Engineer: What is the target, and where does the binder sit?

Analyst: It is a DUF1893 domain-containing protein from Prevotellaceae. The site combines strands and loops, which a 64-residue minibinder meets with its second helix and the preceding loop. All structures and outcomes here are computed rather than measured, so real binding may differ.

Engineer: The target sequence is: MDKLISMLGHDGCRGVMRSPGGKTIVFRRRGVVDLFDAVTSHPDLTQGASVADKVIGLGAAFLLVKGGVAEVYAEVISQPAVSKLQDAGISLSYGKTVEHIINREGTGICPVEQLTSTAQSADEAWKLIKEFIKRNS

The starting binder is: SRRRLRIRFRDGNGRVIHKVTIEVPAAFYPRLAEFFERLEGRDFSGLTEAQARSYALQQMYLQQ

In silico complex, binder last:
Amino acid sequence: MDKLISMLGHDGCRGVMRSPGGKTIVFRRRGVVDLFDAVTSHPDLTQGASVADKVIGLGAAFLLVKGGVAEVYAEVISQPAVSKLQDAGISLSYGKTVEHIINREGTGICPVEQLTSTAQSADEAWKLIKEFIKRNS
Amino acid sequence: SRRRLRIRFRDGNGRVIHKVTIEVPAAFYPRLAEFFERLEGRDFSGLTEAQARSYALQQMYLQQ
Repeated sequence: MDKLISMLGHDGCRGVMRSPGGKTIVFRRRGVVDLFDAVTSHPDLTQGASVADKVIGLGAAFLLVKGGVAEVYAEVISQPAVSKLQDAGISLSYGKTVEHIINREGTGICPVEQLTSTAQSADEAWKLIKEFIKRNS
Repeated sequence: SRRRLRIRFRDGNGRVIHKVTIEVPAAFYPRLAEFFERLEGRDFSGLTEAQARSYALQQMYLQQ
């Protein structure tokens, strides 16, 4: 985990995942896009993985649950995301908690955090995020 | 070392609506101060004080 944490903020690294087999995937795109792709296209790498990320909201937490991620570090994490990861039994450490993740413009709560707030499962949240990404591509 | 950065969040008329102080690594202080200075024209009236603090913390880590 310490090696993953040291990568945050270097070379555009917004987040990073390490599979149990030692493969590393760096997240560079904004929001949950890279994490979504990893959980969707590489579930064999996400299962049992370790993830370090700069900012984790509820949407990312649902994706981490769906991927079967074992260990998470967040520099900043929202309270709903903390609850989701803890309820799933995922090992969690973090720098700071916030009530909600705020959107890029600073006008309100992150749309992915709002969108997934009513989801009752990781699969439901995944479907909602998939549709959101399609509409904003 | 760490420095204290005081951030003034303004509405669309330039009125200060929230004041937030965060502790910032000294190496990043000038960059973060410049980042928030560039946002002085932005309308933050949709945020509560807690949400403005959340935004400030998010940008501190994202801008590193």

What touches what?

Analyst: The binder's Arg42, Phe44, Leu47, Gln51, Tyr55 and Gln58 gather along the target loop from Ile101 to Gly108. Binder Ser54 meets target Val98, while binder Tyr61 and Leu62 reach the target's Lys54, Val55, Glu75 and Val76. Each round tests a mutation on the working design, meaning the best so far.

Engineer: Should p.Gln58Arg be considered a downgrade from the start?

Analyst: Yes, a large predicted downgrade. Gln58, on the binder's second helix, lies against target Ile101 and Ile102 and hydrogen-bonds to the Ile102 backbone. With arginine, the binder cannot be placed reliably. A longer, charged side chain probably fits poorly where the neutral amide sits.

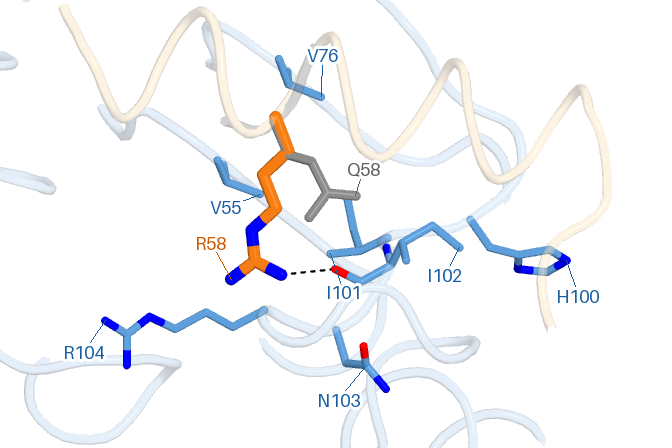
The p.Gln58Arg site, with the old side chain gray, the new one orange, and target residues including Ile101 and Ile102 blue. Each close-up shows one of several predicted models, with close polar atoms joined by dashes; the text goes by what most predictions agree on, which may be fewer bonds.

Engineer: Compare p.Ala50Lys with the working design: which binds more tightly?

Analyst: The variant, by prediction. Ala50, on the binder's second helix, only grazes target Glu99. Lysine has the reach and positive charge to form a salt bridge with it, which likely explains the gain. Lys50 is carried forward.

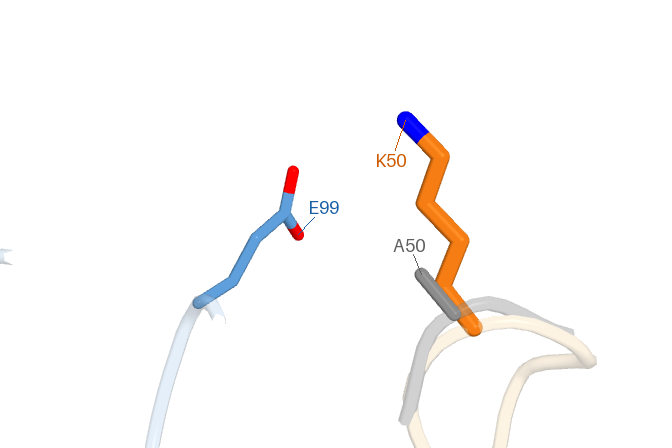
The p.Ala50Lys mutation beside target Glu99.

Engineer: How does binding shift, if at all, with p.Tyr55Phe?

Analyst: It is predicted to shift downward. Either ring at this helix position rests against target Ile102 and Gly106, but phenylalanine loses the hydrogen bond to the target's Arg104 backbone. That suggests tyrosine's hydroxyl contributes.

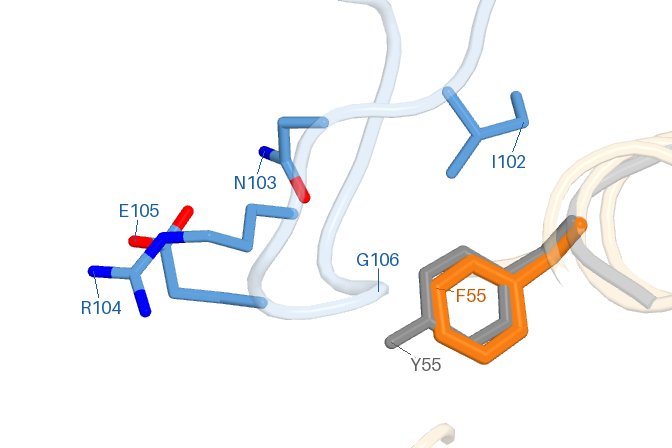
The p.Tyr55Phe mutation with target Ile102 through Gly106.

Engineer: Would you label p.Gln64Trp a gain, a loss or neutral?

Analyst: A large predicted loss. Gln64, at the binder's tail, brushes target Gly9, and tryptophan makes only glancing contact with target Leu8, Gly9 and Lys54. These faint contacts do not explain the drop.

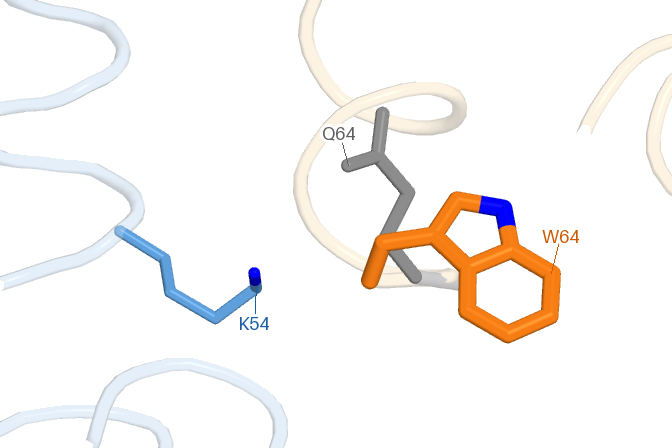
The p.Gln64Trp mutation near target Lys54.

Engineer: I'm deciding whether to order p.Gln63Asn. Does it bind better or worse?

Analyst: Neither; predicted binding is about the same. Neither amide holds a lasting target contact from this end of the second helix. Binder Tyr55 picks up contact with target Arg104 and Glu105, without evident benefit, so Gln63 stays.

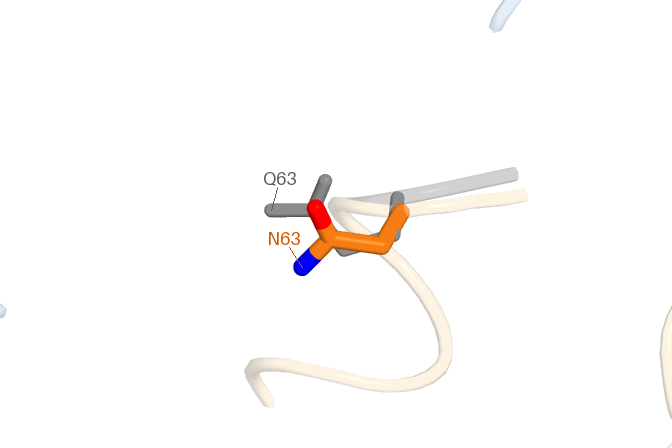
The p.Gln63Asn site, with no target residue close enough to draw.

Engineer: Is p.Tyr61Trp a downgrade from the working design?

Analyst: Yes, a large one in the predictions. In the working design, Tyr61 on the second helix leans against target Glu75, Val76 and Lys96, and its backbone hydrogen-bonds to target Lys54. Tryptophan keeps the packing and adds target Gly95 but loses that bond. Binder Arg42 also loses its bond to the target's Arg104 backbone. The larger ring may nudge the binder out of position.

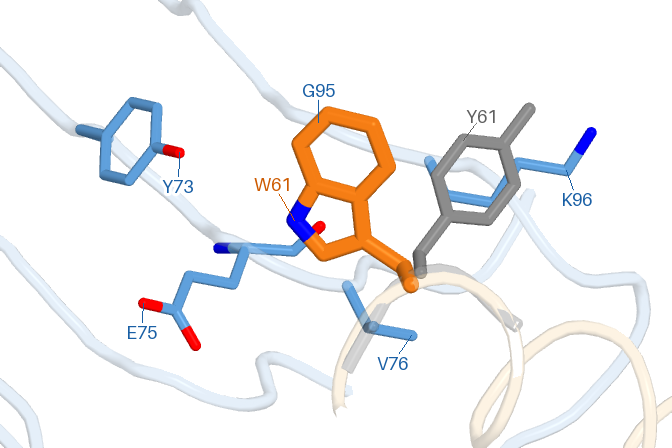
The p.Tyr61Trp mutation near target Glu75, Val76, Gly95 and Lys96, with the old binder laid onto the new pose.

Engineer: Which binds more tightly, p.Gln58Trp or the working design?

Analyst: The working design, by a wide computed margin. Tryptophan leaves no dependable bound arrangement. As with arginine, a bigger side chain seems unable to reproduce glutamine's fit against target Ile101 and Ile102 and its backbone hydrogen bond.

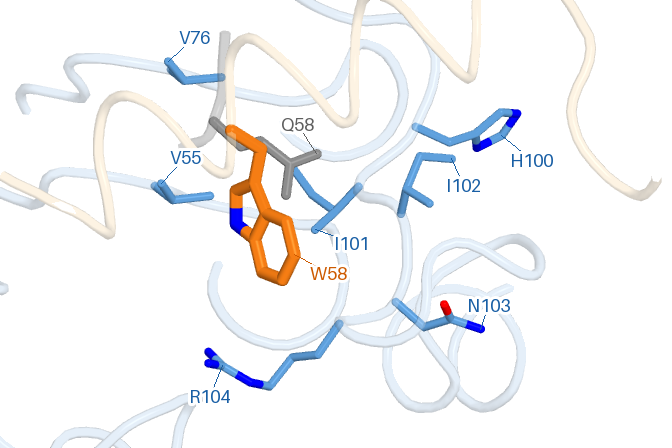
The p.Gln58Trp mutation with target Val55, Val76 and His100 through Arg104.

Engineer: Does binding shift with p.Phe44Tyr?

Analyst: Modelled binding shifts downward. In the binder's loop, both rings lie against target Gly106. Binder Tyr55 even gains contact with target Glu105, and binder Leu57 with target Val98, so the contacts leave the decline unexplained.

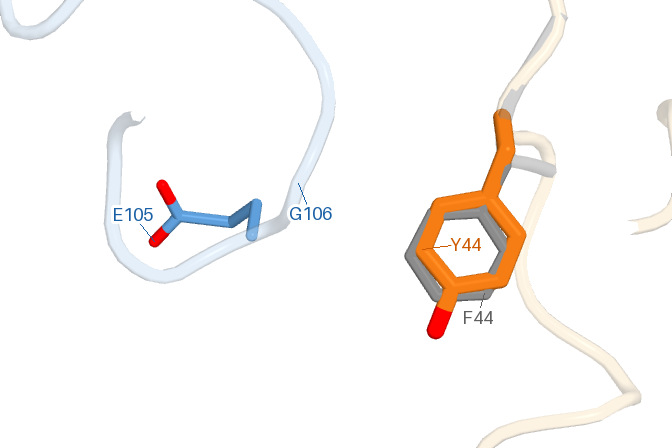
The p.Phe44Tyr mutation beside target Glu105 and Gly106.

Engineer: Gain, loss or neutral for p.Tyr61Asp?

Analyst: A large predicted loss, with no trustworthy placement of the binder. Tyrosine's neighbours on the target include acidic Glu75 and nonpolar Val76. Aspartate's negative charge may be repelled by the first and poorly hydrated beside the second.

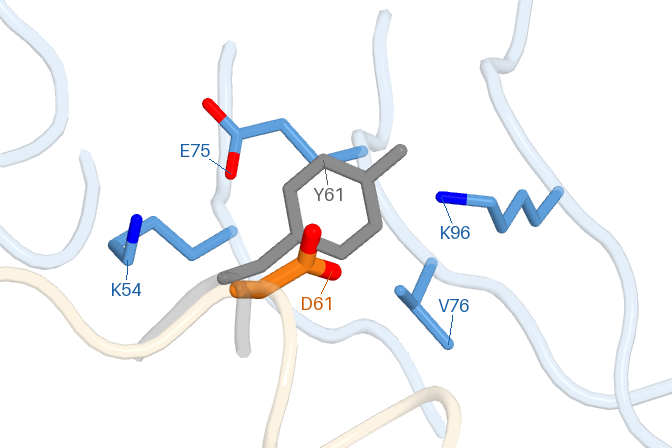
The p.Tyr61Asp mutation among target Lys54, Glu75, Val76 and Lys96.

Engineer: If I order p.Tyr55Asp, should I expect better or worse binding?

Analyst: Worse; predicted binding drops sharply, and the complex becomes uncertain. Aspartate has no ring to cover target Ile102 and Gly106, and is probably too short to replace tyrosine's bond to the Arg104 backbone.

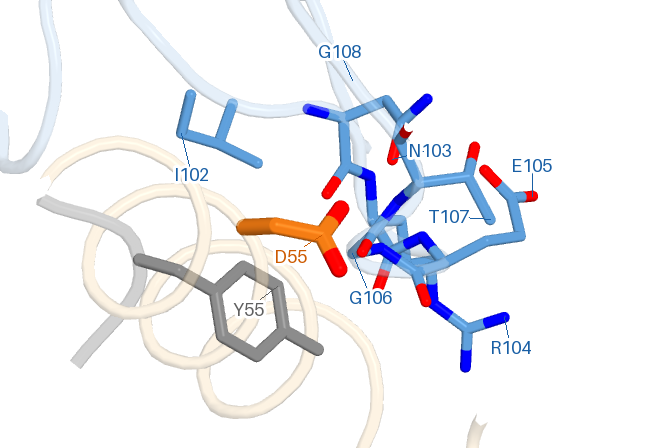
The p.Tyr55Asp variant laid onto the earlier design's pose, with target Ile102 through Gly108.

Engineer: Does p.Tyr55Ser count as a downgrade?

Analyst: Yes, a severe predicted downgrade, again without a reliable bound position. Serine has a hydroxyl but lacks tyrosine's reach toward target Arg104 and its broad face against Ile102 and Gly106. Since serine is neutral, the missing ring looks like the problem it shares with aspartate.

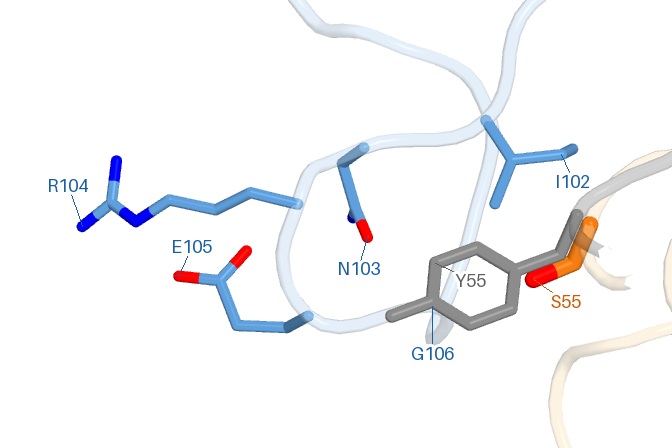
The p.Tyr55Ser mutation with target Ile102 through Gly106.

Engineer: Between p.Phe44Asn and the working design, which binds more tightly?

Analyst: The working design is predicted to, by far. Asparagine trades the ring's packing against target Gly106 for a hydrogen bond to that residue's backbone. Binder Ser54 and Tyr55 gain contacts with target Ile102 and Glu105 respectively, but binder Arg42 loses its bond to target Arg104. Glycine leaves its backbone exposed, and a flat nonpolar ring appears to suit that surface better.

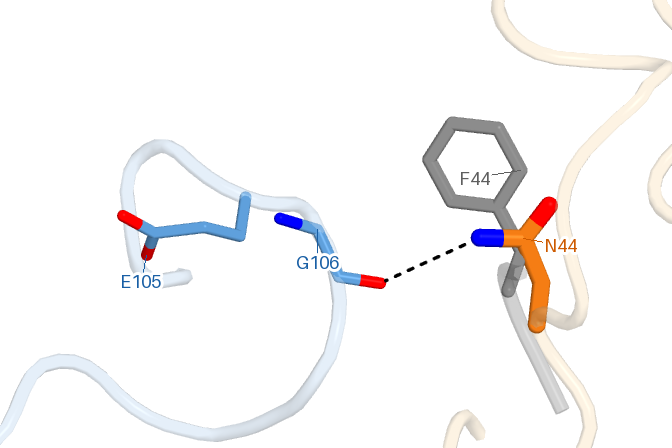
The p.Phe44Asn mutation beside target Glu105 and Gly106.

Engineer: Can you tell me how binding shifts, if at all, with p.Tyr61Ala?

Analyst: It shifts strongly upward in the predictions. Alanine gives up the ring's contacts with target Glu75, Val76 and Lys96 but keeps the backbone hydrogen bond to target Lys54, and the backbone of binder Leu62 now bonds to Lys54 too. A small, neutral, helix-friendly residue may let the helix settle where bulky tryptophan and charged aspartate do not. Ala61 joins Lys50 in the working design.

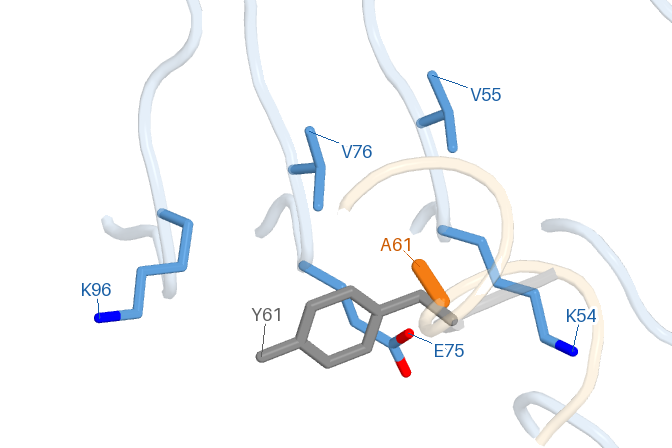
The p.Tyr61Ala mutation among target Lys54, Val55, Glu75, Val76 and Lys96.

Engineer: How would you label p.Ser54Thr: gain, loss or neutral?

Analyst: Neutral, as modelled. Both side chains touch target Val98 from the second helix. Threonine, with its extra methyl, also reaches target Ile102, while binder Leu47 loses contact with target Gly108. These changes may offset each other, and Ser54 stays.

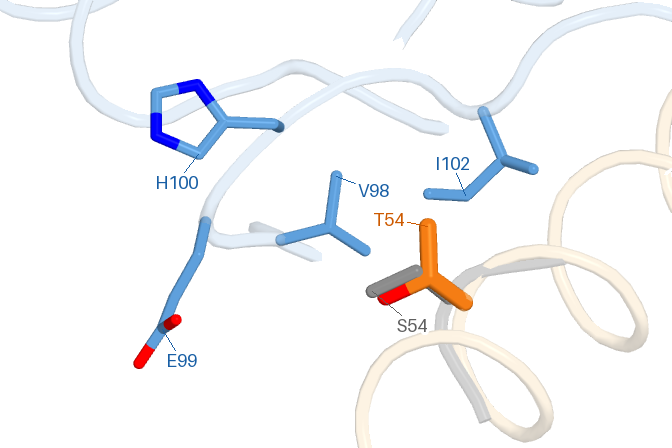
The p.Ser54Thr mutation with target Val98, Glu99, His100 and Ile102.

Engineer: Suppose I order p.Arg31Ser. Is binding better or worse?

Analyst: Neither; it is expected to be about the same. This position on the binder's first helix has no persistent target contact with either residue, which probably explains the tolerance. Arg31 is retained.

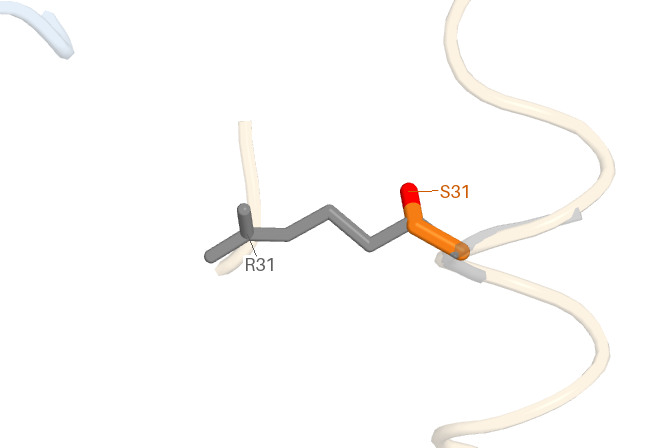
The p.Arg31Ser site, with no target residue near enough to show.

Engineer: Should I consider p.Gly46Leu a downgrade?

Analyst: No, the prediction is essentially a lateral move. Gly46 in the binder's loop skims target Thr107, whereas leucine rests against it. Binder Ser54 gains contact with target Ile102, and binder Leu47 loses target Gly108. With no clear net benefit, Gly46 stays.

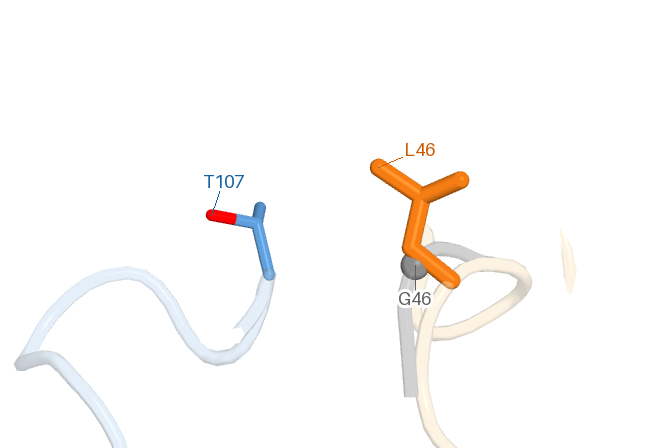
The p.Gly46Leu mutation beside target Thr107.

Engineer: Compare p.Lys50His with the working design: which holds the target more tightly?

Analyst: Neither; their predictions look equivalent. In the current working design, Lys50 touches target Glu99 without the earlier salt bridge, so there may be little to lose. Histidine scarcely reaches Glu99, and binder Arg42 loses its bond to the target's Glu105 backbone. Lys50 is kept.

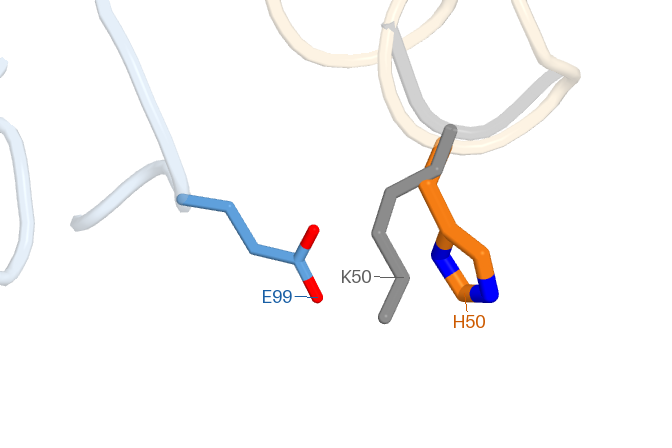
The p.Lys50His mutation beside target Glu99.

Engineer: How does binding shift, if at all, with p.Met60Gln?

Analyst: Predicted binding shifts upward, and Gln60 is carried forward. Neither residue makes sustained target contact from this spot on the second helix, so the contacts do not explain the gain.

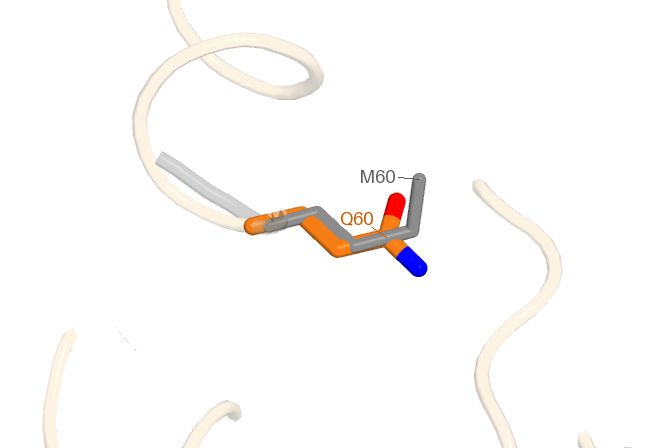
The p.Met60Gln site, with no target residue close enough to draw.

Engineer: Which design is best overall?

Analyst: The one combining p.Ala50Lys, p.Tyr61Ala and p.Met60Gln. It is predicted to bind far better than the start, with a confidently modelled interface.

Its sequence is: SRRRLRIRFRDGNGRVIHKVTIEVPAAFYPRLAEFFERLEGRDFSGLTEKQARSYALQQQALQQ

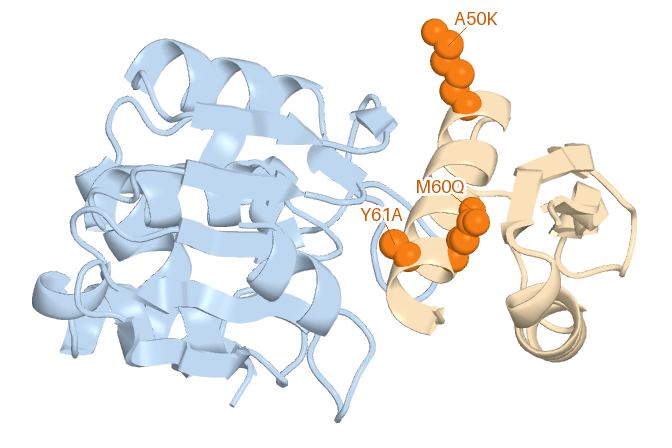
The whole final complex, with the target pale blue, the binder pale orange, and side chains that differ from the start as orange spheres.

Engineer: What does this target want from a binder?

Analyst: The predictions favor covering the target loop from Ile101 to Thr107 while hydrogen-bonding to its backbone. On the binder, that means glutamine at 58, tyrosine with both ring and hydroxyl at 55, and phenylalanine at 44. Binder Arg42 adds bonds to that backbone, and Leu47 and Gln51 add packing, though no round tests those positions.

Near target Lys54, they favor a small, neutral residue at binder position 61, where alanine goes with backbone bonds from both 61 and 62. Opposite target Glu99, lysine at binder position 50 beats alanine and forms a salt bridge in the final design, although histidine does about as well when tried. Glutamine is preferred to methionine at 60 for unclear reasons, and binder positions 31, 46, 54 and 63 tolerate the mutations tried.

The predictions argue against larger side chains at binder position 58, short polar ones at 55, added polarity at 44, big rings or aspartate at 61, and tryptophan at 64. Extra contact alone is a poor guide: they favor side chains that fit while preserving the interface's backbone hydrogen bonds.